Biochemist: This site on a DUF433 domain-containing protein from an unclassified Symploca mixes acidic, basic and aromatic side chains. How does a nanobody cover the greasy parts without stranding charges away from water?

The target: MSTTQVSIEHISIDPEIRFGKPCIQGTRIAVIDIVNCYLKMEESLEKIAKDYDLSLASVHAAMTYYYDHREELETRRAEGELFALEFAQDNPSLLQEKLRKFKSK

The starting nanobody: QVQLVESGGGLVQAGGSLTLSCVASGRTDDIYVTGWFRQAPGKEREFVAAIHALRRITNYADSVKGRFTISRDDAKNTVYLQMNSLKPEETAVYYCAASLINYLTSPAEEYNYWGQGTQVTVSS

Computed backbone of the complex, before any changes:
Amino acid sequence: MSTTQVSIEHISIDPEIRFGKPCIQGTRIAVIDIVNCYLKMEESLEKIAKDYDLSLASVHAAMTYYYDHREELETRRAEGELFALEFAQDNPSLLQEKLRKFKSK
Amino acid sequence: QVQLVESGGGLVQAGGSLTLSCVASGRTDDIYVTGWFRQAPGKEREFVAAIHALRRITNYADSVKGRFTISRDDAKNTVYLQMNSLKPEETAVYYCAASLINYLTSPAEEYNYWGQGTQVTVSS
């Protein structure tokens, strides 16, 4: 008697979707988006599924994928957060520039 | 680089309605939140409404709750602000803004990209 391995597919990677981030299959919802809601914002997996209009199975699959790839995904999250912060500092909007002028004494 | 373009502004009588549109183009994949702000002459910019790009959640300023509705059409990369029962004090330039932060947010400094604005004038 032999063991049969099974695959439960809920996660896909497409280089043209979310810059190649792992996503829930058929959506643009990244695994790291689910992880942030669950681990950083401490939302229940049921609430996350409801708010994204996802099955509970897909949300659990995202968490499973995260724990199997934790170091890689945490490194990419940190790089993305640094980029967003640096971009905001280096690229003020025209409105923000006008507001700075209007706030001068 | 993300570009945001508002349209739909104009002159309307008090009690009337307008729909504003915000079309996003460029590198939009990491935008989590789109919001509307407004600035009346001589006043500070104020938050109006925000919608999450992927979750079914929205936020509204208390002053517009029940009268304004924010929505999105993902196929067109467009966010709408339906404004009903408009009041003269809602005369302002309305700005679309986009945030890279993955939660609904209202402080203007947390928004990374801004449109040029569209004028809304509500006559009495």

Structural biologist: We can ask that of each swap, though all structures and outcomes here are model predictions, untested by experiment. Numbering runs sequentially along each chain, not by an antibody scheme. Swapped residues belong to the binder, and their contact partners to the target. Each round is compared with the parent, the best design so far.

Biochemist: What do R56N and I57R do in CDR2?

Structural biologist: Arg56 forms a salt bridge with Asp53 and a backbone hydrogen bond with Asp51, which Ile57 grazes. Predicted affinity is lower, and no reliable complex emerges. Moving the charge along the loop may leave Asp53 unpaired.

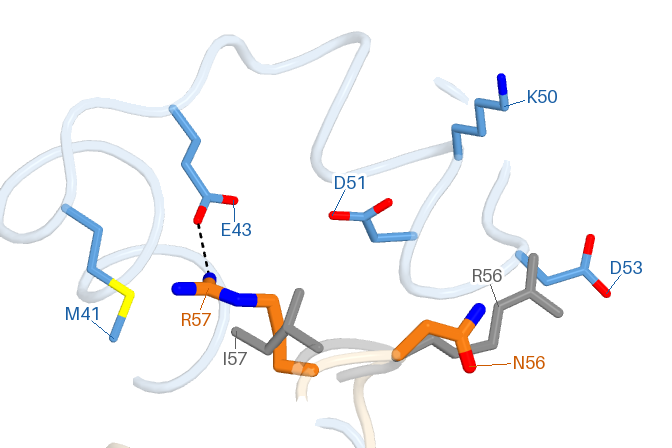
R56N and I57R near the target's Asp51 and Asp53, with old side chains gray, new ones orange and target residues blue. Dashes in these pictures mark polar contacts in a single prediction; only those that persist from model to model count as bonds in the text.

Biochemist: And D29M with R55D?

Structural biologist: In CDR1, Asp29 hydrogen-bonds to Arg18 and pairs with Arg28; in CDR2, Arg55 bridges Glu43 and Asp51. The swaps are predicted to impair binding severely. The binder's placement is uncertain, but Asp55 would plausibly repel both acids.

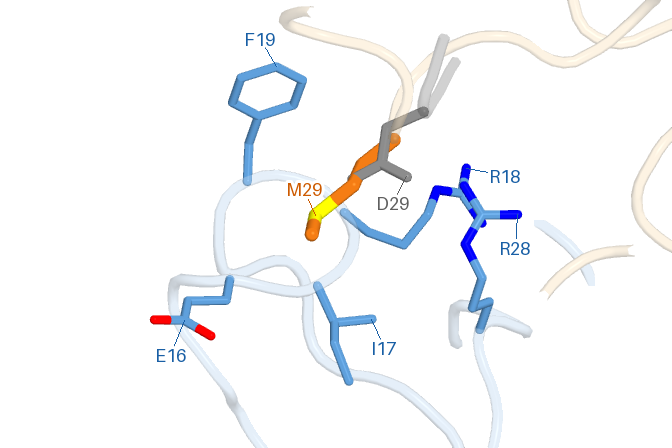
D29M beside the target's Arg18, Phe19 and Arg28.

Biochemist: What about R55G and Y103L?

Structural biologist: Besides its salt bridges, Arg55 lies against Cys37 and Tyr52, while Tyr103 in CDR3 brushes Met41. Predicted affinity decreases sharply, with no dependable docking. Glycine would strip away that packing and might loosen the loop.

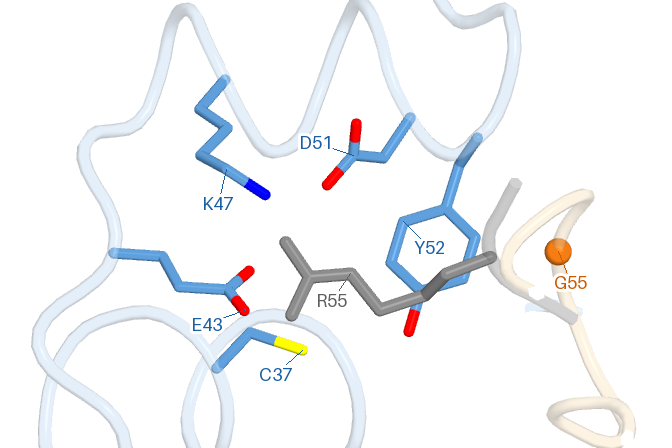
R55G among the target's Cys37, Glu43, Asp51 and Tyr52.

Biochemist: How do L54F and N102D fare?

Structural biologist: Leu54 rests on Arg28, Ile29 and Tyr52; Asn102 skims Asp33, Asn36 and Tyr52. The pair is predicted to improve binding and enters the parent. As the binder shifts, Phe54 keeps leucine's partners and reaches Arg18. A ring suits arginine's flat guanidinium, so it seems the likelier contributor, especially as Asp102 sits near the like-charged Asp33.

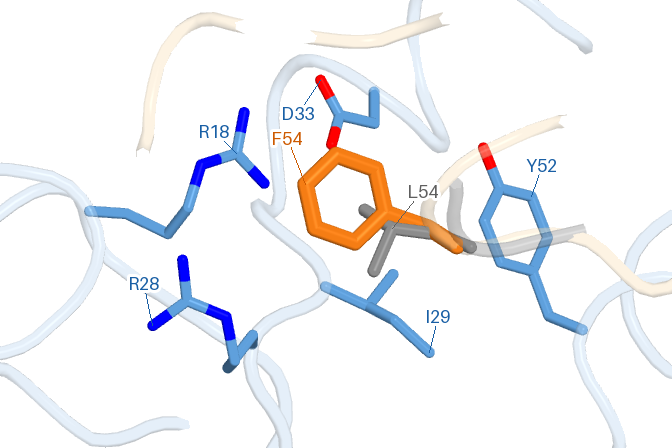
L54F amid the target's Arg18, Arg28, Ile29 and Tyr52.

Biochemist: What follows from D29Y, F54L and R56I?

Structural biologist: Asp29 holds Arg18 and Arg28, Phe54 lies against both, and Arg56 hydrogen-bonds to the backbone at Lys50 and Asp51. Together the swaps are predicted to be very damaging. No trustworthy complex appears, and three altered contact positions leave the cause open.

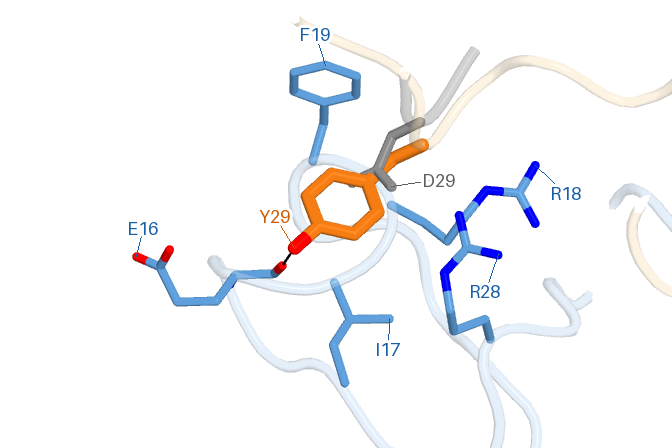
D29Y near the target's Arg18, Phe19 and Arg28.

Biochemist: Suppose we take R56H with N112D?

Structural biologist: Arg56 also lies along Asp53, and Asn112 in CDR3 touches Phe87. Predicted affinity is much lower, and the arrangement is unresolved. Histidine is shorter and mostly neutral, perhaps a poor match for that acidic edge, though aspartate beside a phenyl ring could also cost.

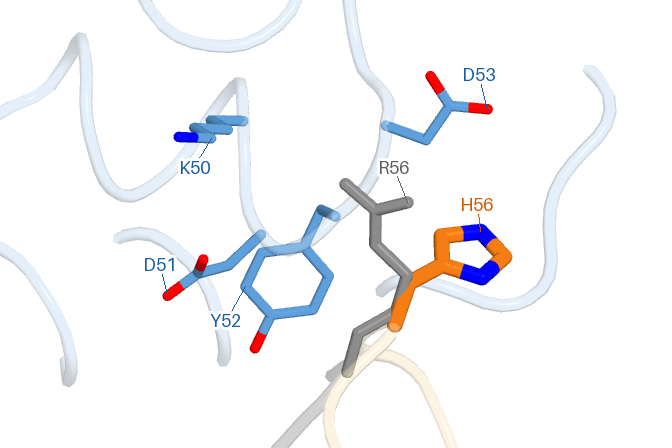
R56H by the target's Lys50, Asp51 and Asp53.

Biochemist: And R55K with T58S?

Structural biologist: Arg55 pairs with Glu43 and Asp51, near the positive Lys47; Thr58 has no lasting partner. These are predicted to be tolerated, with little change, so the parent stays. Lys55 retains the Glu43 bridge and lies against Asp51 and Tyr52, suggesting either long, basic side chain can serve.

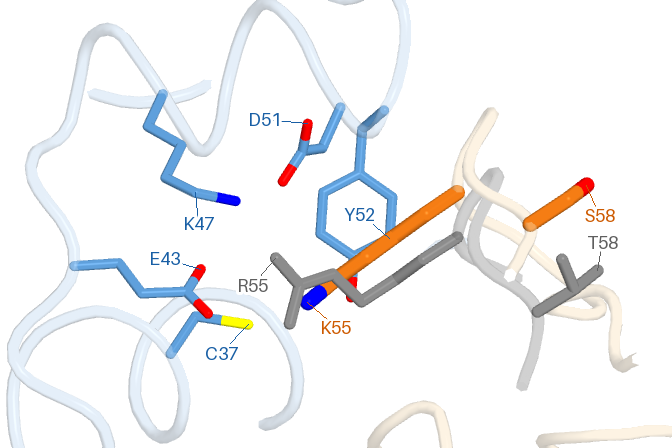
R55K near the target's Glu43, Lys47, Asp51 and Tyr52.

Biochemist: What happens with Y32F and N112D?

Structural biologist: Tyr32 in CDR1 hydrogen-bonds to Arg18 and Asp33, and Asn112 meets Phe87. Predicted affinity decreases steeply, leaving no convincing complex. Losing the hydroxyl could explain it, but N112D is shared with another poor variant and may contribute.

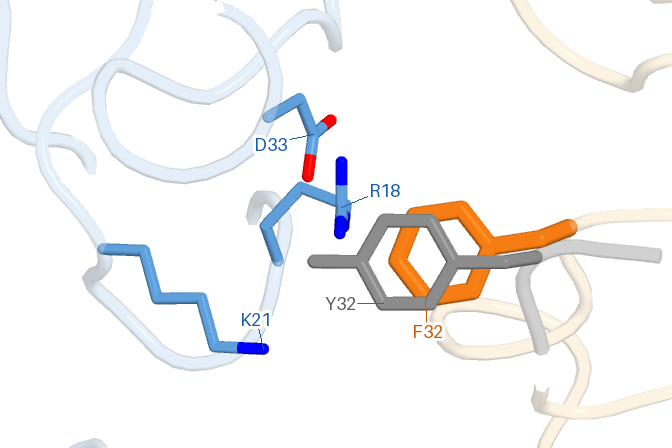
Y32F beside the target's Arg18, Lys21 and Asp33.

Biochemist: How about D30L, L100H and Y113V?

Structural biologist: Asp30 sits against Phe19; Tyr113 contacts Phe87, which Leu100 only grazes. The trio is predicted to impair binding. All three new residues meet Phe87, and Leu30 also reaches Phe83, but the binder moves and its Asp29 loses the hydrogen bonds to Arg18. The added nonpolar contact apparently doesn't compensate.

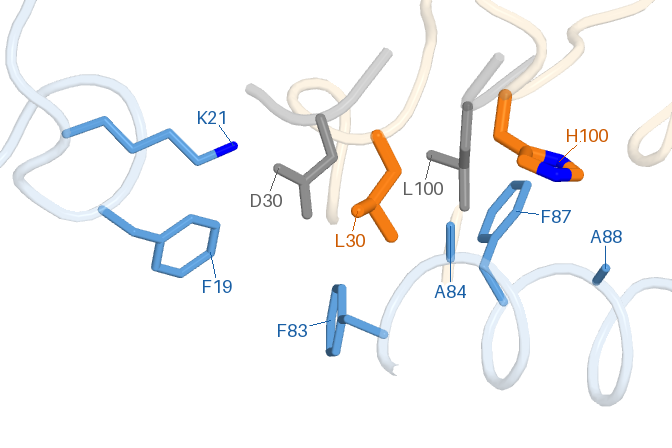
D30L and L100H with the target's Phe19, Phe83 and Phe87.

Biochemist: What of Y32T, F54Y and L100N?

Structural biologist: Tyr32 links Arg18 and Asp33, Phe54 nestles against the arginines and Tyr52, and Leu100 skims Phe87. Predicted affinity is far lower. Without a credible complex I can only infer that threonine is too short to replace tyrosine; the other swaps may matter too.

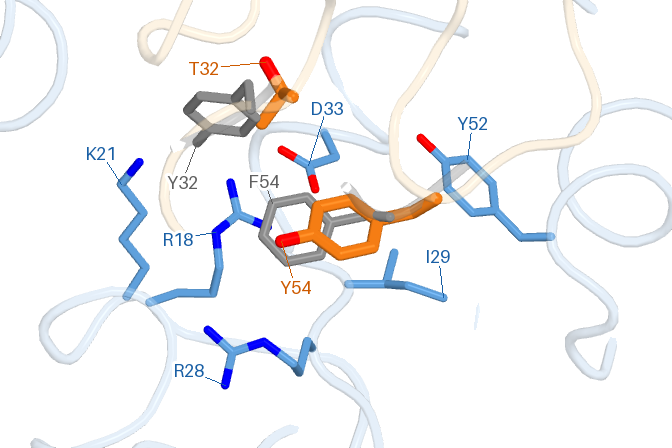
F54Y and Y32T near the target's Arg18, Arg28, Asp33 and Tyr52.

Biochemist: And D29V, I31V and R55K together?

Structural biologist: Asp29 engages Arg18, Phe19 and Arg28, Ile31 has no steady partner, and Arg55 bridges Glu43 and Asp51. The set is predicted to be advantageous, and all three carry forward. Val29 touches Phe83, while Lys55 lies against Asp51 and Tyr52 without salt bridges. The binder's Asp30 now rests on Arg18, so a resettled CDR1 may offset the lost pairings.

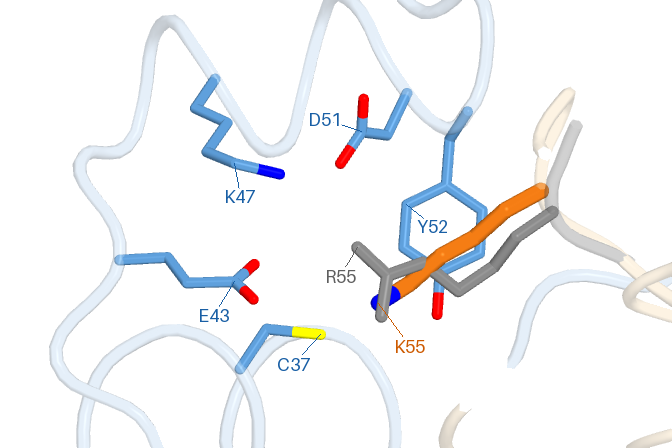
R55K with the target's Glu43, Asp51 and Tyr52.

Biochemist: What comes of T28L, D30P and Y113K?

Structural biologist: The binder's Thr28 brushes Phe19, Asp30 forms salt bridges with Arg18 and Lys21, and Tyr113 contacts Phe87. They are predicted to impair binding badly, with no settled placement. Proline would erase those bridges and constrain the backbone, making it my main suspect.

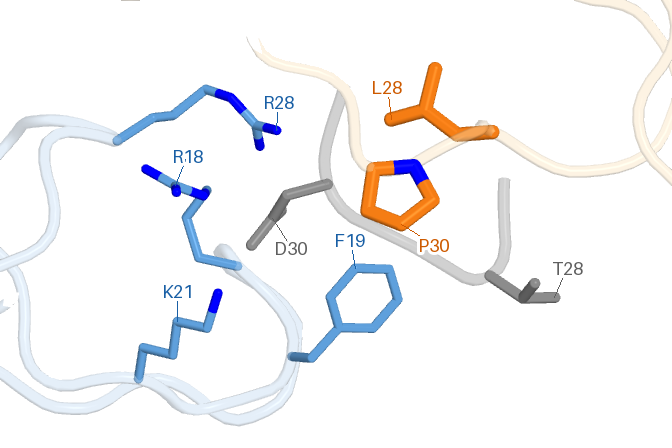
D30P and T28L, laid onto the parent's pose, near the target's Arg18, Phe19 and Lys21.

Biochemist: What if F54L and K55R restore the original CDR2?

Structural biologist: Phe54 covers Arg18, Arg28 and Tyr52; Lys55 adjoins Asp51 and Tyr52. Predicted affinity decreases greatly, and docking becomes unreliable. The lost ring may be responsible, or arginine may fit less well now that CDR1 has changed.

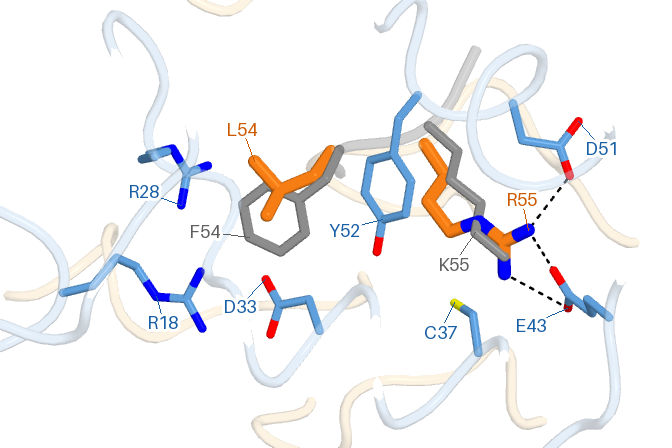
F54L and K55R among the target's Arg18, Arg28, Asp51 and Tyr52.

Biochemist: And T34V in CDR1 with P107S in CDR3?

Structural biologist: Neither old residue consistently touches the target. Predicted affinity is higher, and both swaps join the parent. The new residues make no steady contact either, though the binder readjusts and its Ile57 settles against Asp51. Contacts explain little here; loop shape may be involved.

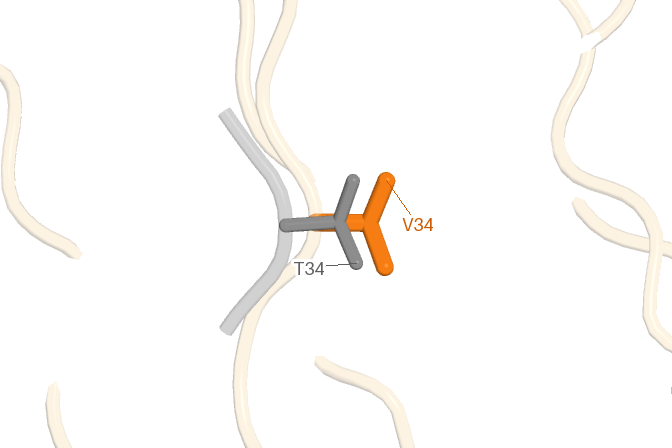
T34V, with no target residue close enough to be drawn.

Biochemist: What about K55R with E110K?

Structural biologist: Lys55 lies against Asp51 and Tyr52, and Glu110 in CDR3 has no regular partner. This combination is predicted to be damaging. Arg55 regains bridges to Glu43 and Asp51 but approaches Lys47, and the binder's Gln1 leaves Phe87. The bridges may not repay that repulsion and movement, although Lys110 could act indirectly.

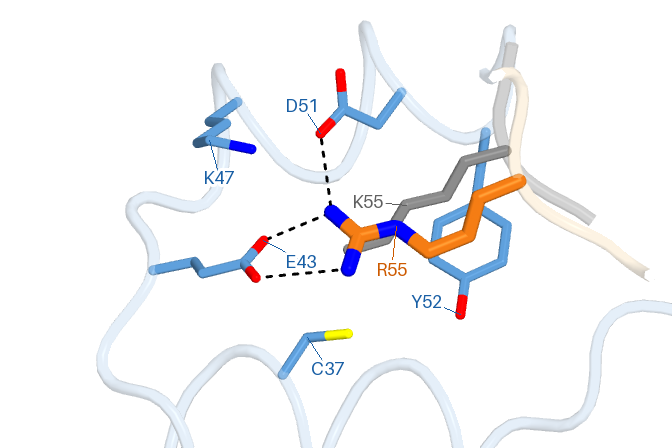
K55R near the target's Glu43, Lys47 and Asp51.

Biochemist: And K55N with E109F?

Structural biologist: Lys55 has the same neighbors, and Glu109 makes no stable contact. Predicted affinity is markedly lower. Asn55 still touches Asp51 and Tyr52, and Phe109 grazes Leu95, but the binder's Phe54 slips off Tyr52 and its Gln1 off Phe87. A short, neutral residue may seat CDR2 poorly against this acidic patch.

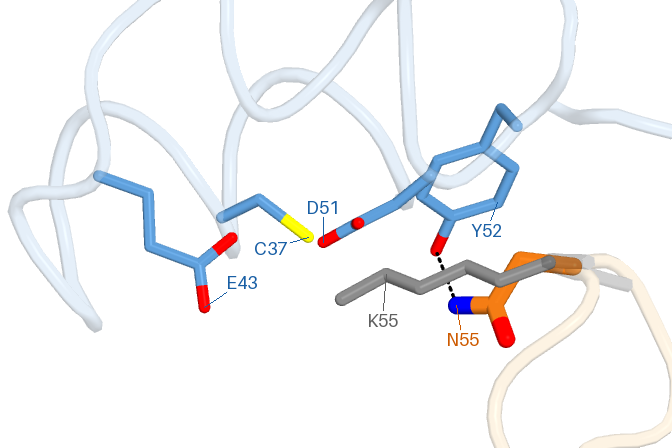
K55N beside the target's Glu43, Asp51 and Tyr52.

Biochemist: How does F54L do with I101L?

Structural biologist: Phe54 spans Arg18, Arg28 and Tyr52, whereas Ile101 lacks a steady partner. Predicted affinity decreases. Leu54 gains Ile29 but misses Arg18, and the binder's Ile57 leaves Asp51. Since Leu101 makes no lasting contact, the missing ring is the more direct explanation.

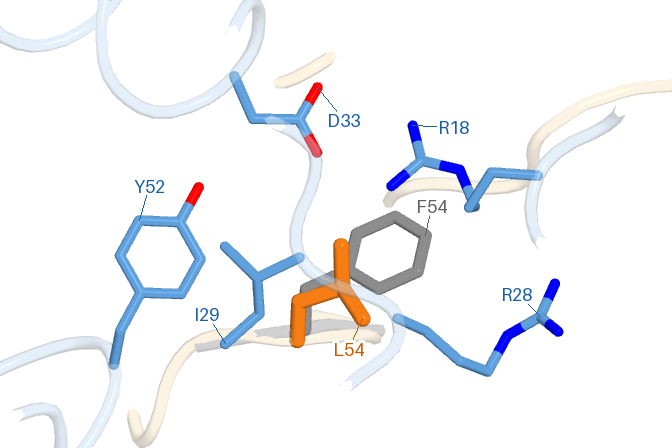
F54L with the target's Arg18, Arg28, Ile29 and Tyr52.

Biochemist: And F54L plus K55R on this parent?

Structural biologist: Phe54 again lies on both arginines and Tyr52, and Lys55 on Asp51 and Tyr52. The pair is predicted to impair binding strongly. Arg55 recovers its salt bridges and touches Cys37, but Leu54 falls short of Arg18. Those bridges seem no substitute for the ring.

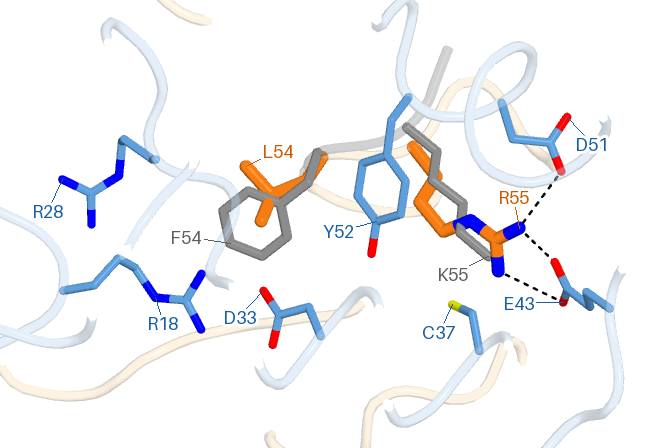
K55R and F54L near the target's Arg18, Cys37, Glu43 and Asp51.

Biochemist: What do V29D and F54L give?

Structural biologist: Val29 only brushes Phe19 and Phe83, while Phe54 contacts Arg18, Arg28 and Tyr52. Predicted affinity is far lower. Asp29 re-forms its bonds to Arg18 and Arg28, yet both Leu54 and the binder's Asp30 lose Arg18. The neighboring aspartates may favor competing arrangements of the loop.

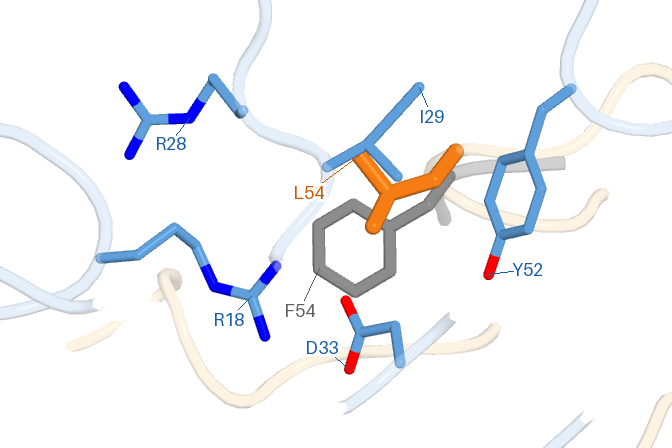
F54L facing the target's Arg18, Arg28 and Tyr52.

Biochemist: Which design comes out best overall?

Structural biologist: The parent carrying D29V, I31V, T34V, L54F, R55K, N102D and P107S. Its predicted affinity is much higher than the starting design's, and its interface is modelled confidently.

Its sequence: QVQLVESGGGLVQAGGSLTLSCVASGRTVDVYVVGWFRQAPGKEREFVAAIHAFKRITNYADSVKGRFTISRDDAKNTVYLQMNSLKPEETAVYYCAASLIDYLTSSAEEYNYWGQGTQVTVSS

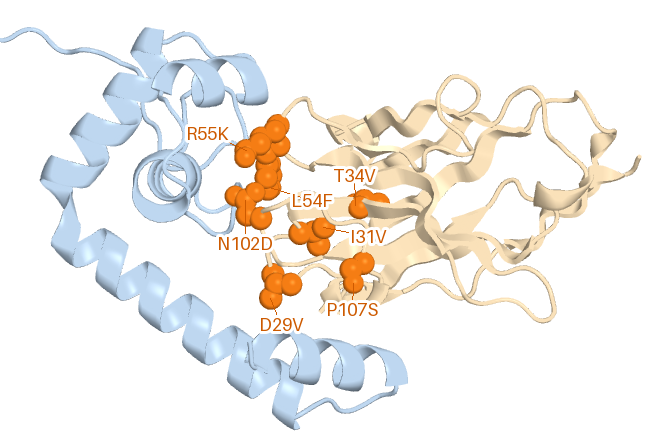
The whole final complex, target pale blue and binder pale orange, with side chains that differ from the start as orange spheres.

Biochemist: So what does this target want from a binder?

Structural biologist: The predictions favor surrounding the target's Arg18 from CDR1 and CDR2. That means an acid at binder position 30, pairing with Arg18 and Lys21; tyrosine at 32, hydrogen-bonding to Arg18 and Asp33; and phenylalanine at 54, against Arg18, Arg28 and Tyr52. The target's acidic stretch around Asp51 and Asp53 suits long, basic side chains: arginine at 56 and, in the later designs, lysine at 55. Position 29 accommodates a small valine.

They disfavor returning to leucine at 54, short or acidic residues at 55, and replacing Asp30, Tyr32 or Arg56. Because swaps came in groups, each preference is an inference. Restoring salt bridges doesn't ensure higher predicted affinity, so judge a swap by what it does to the whole interface.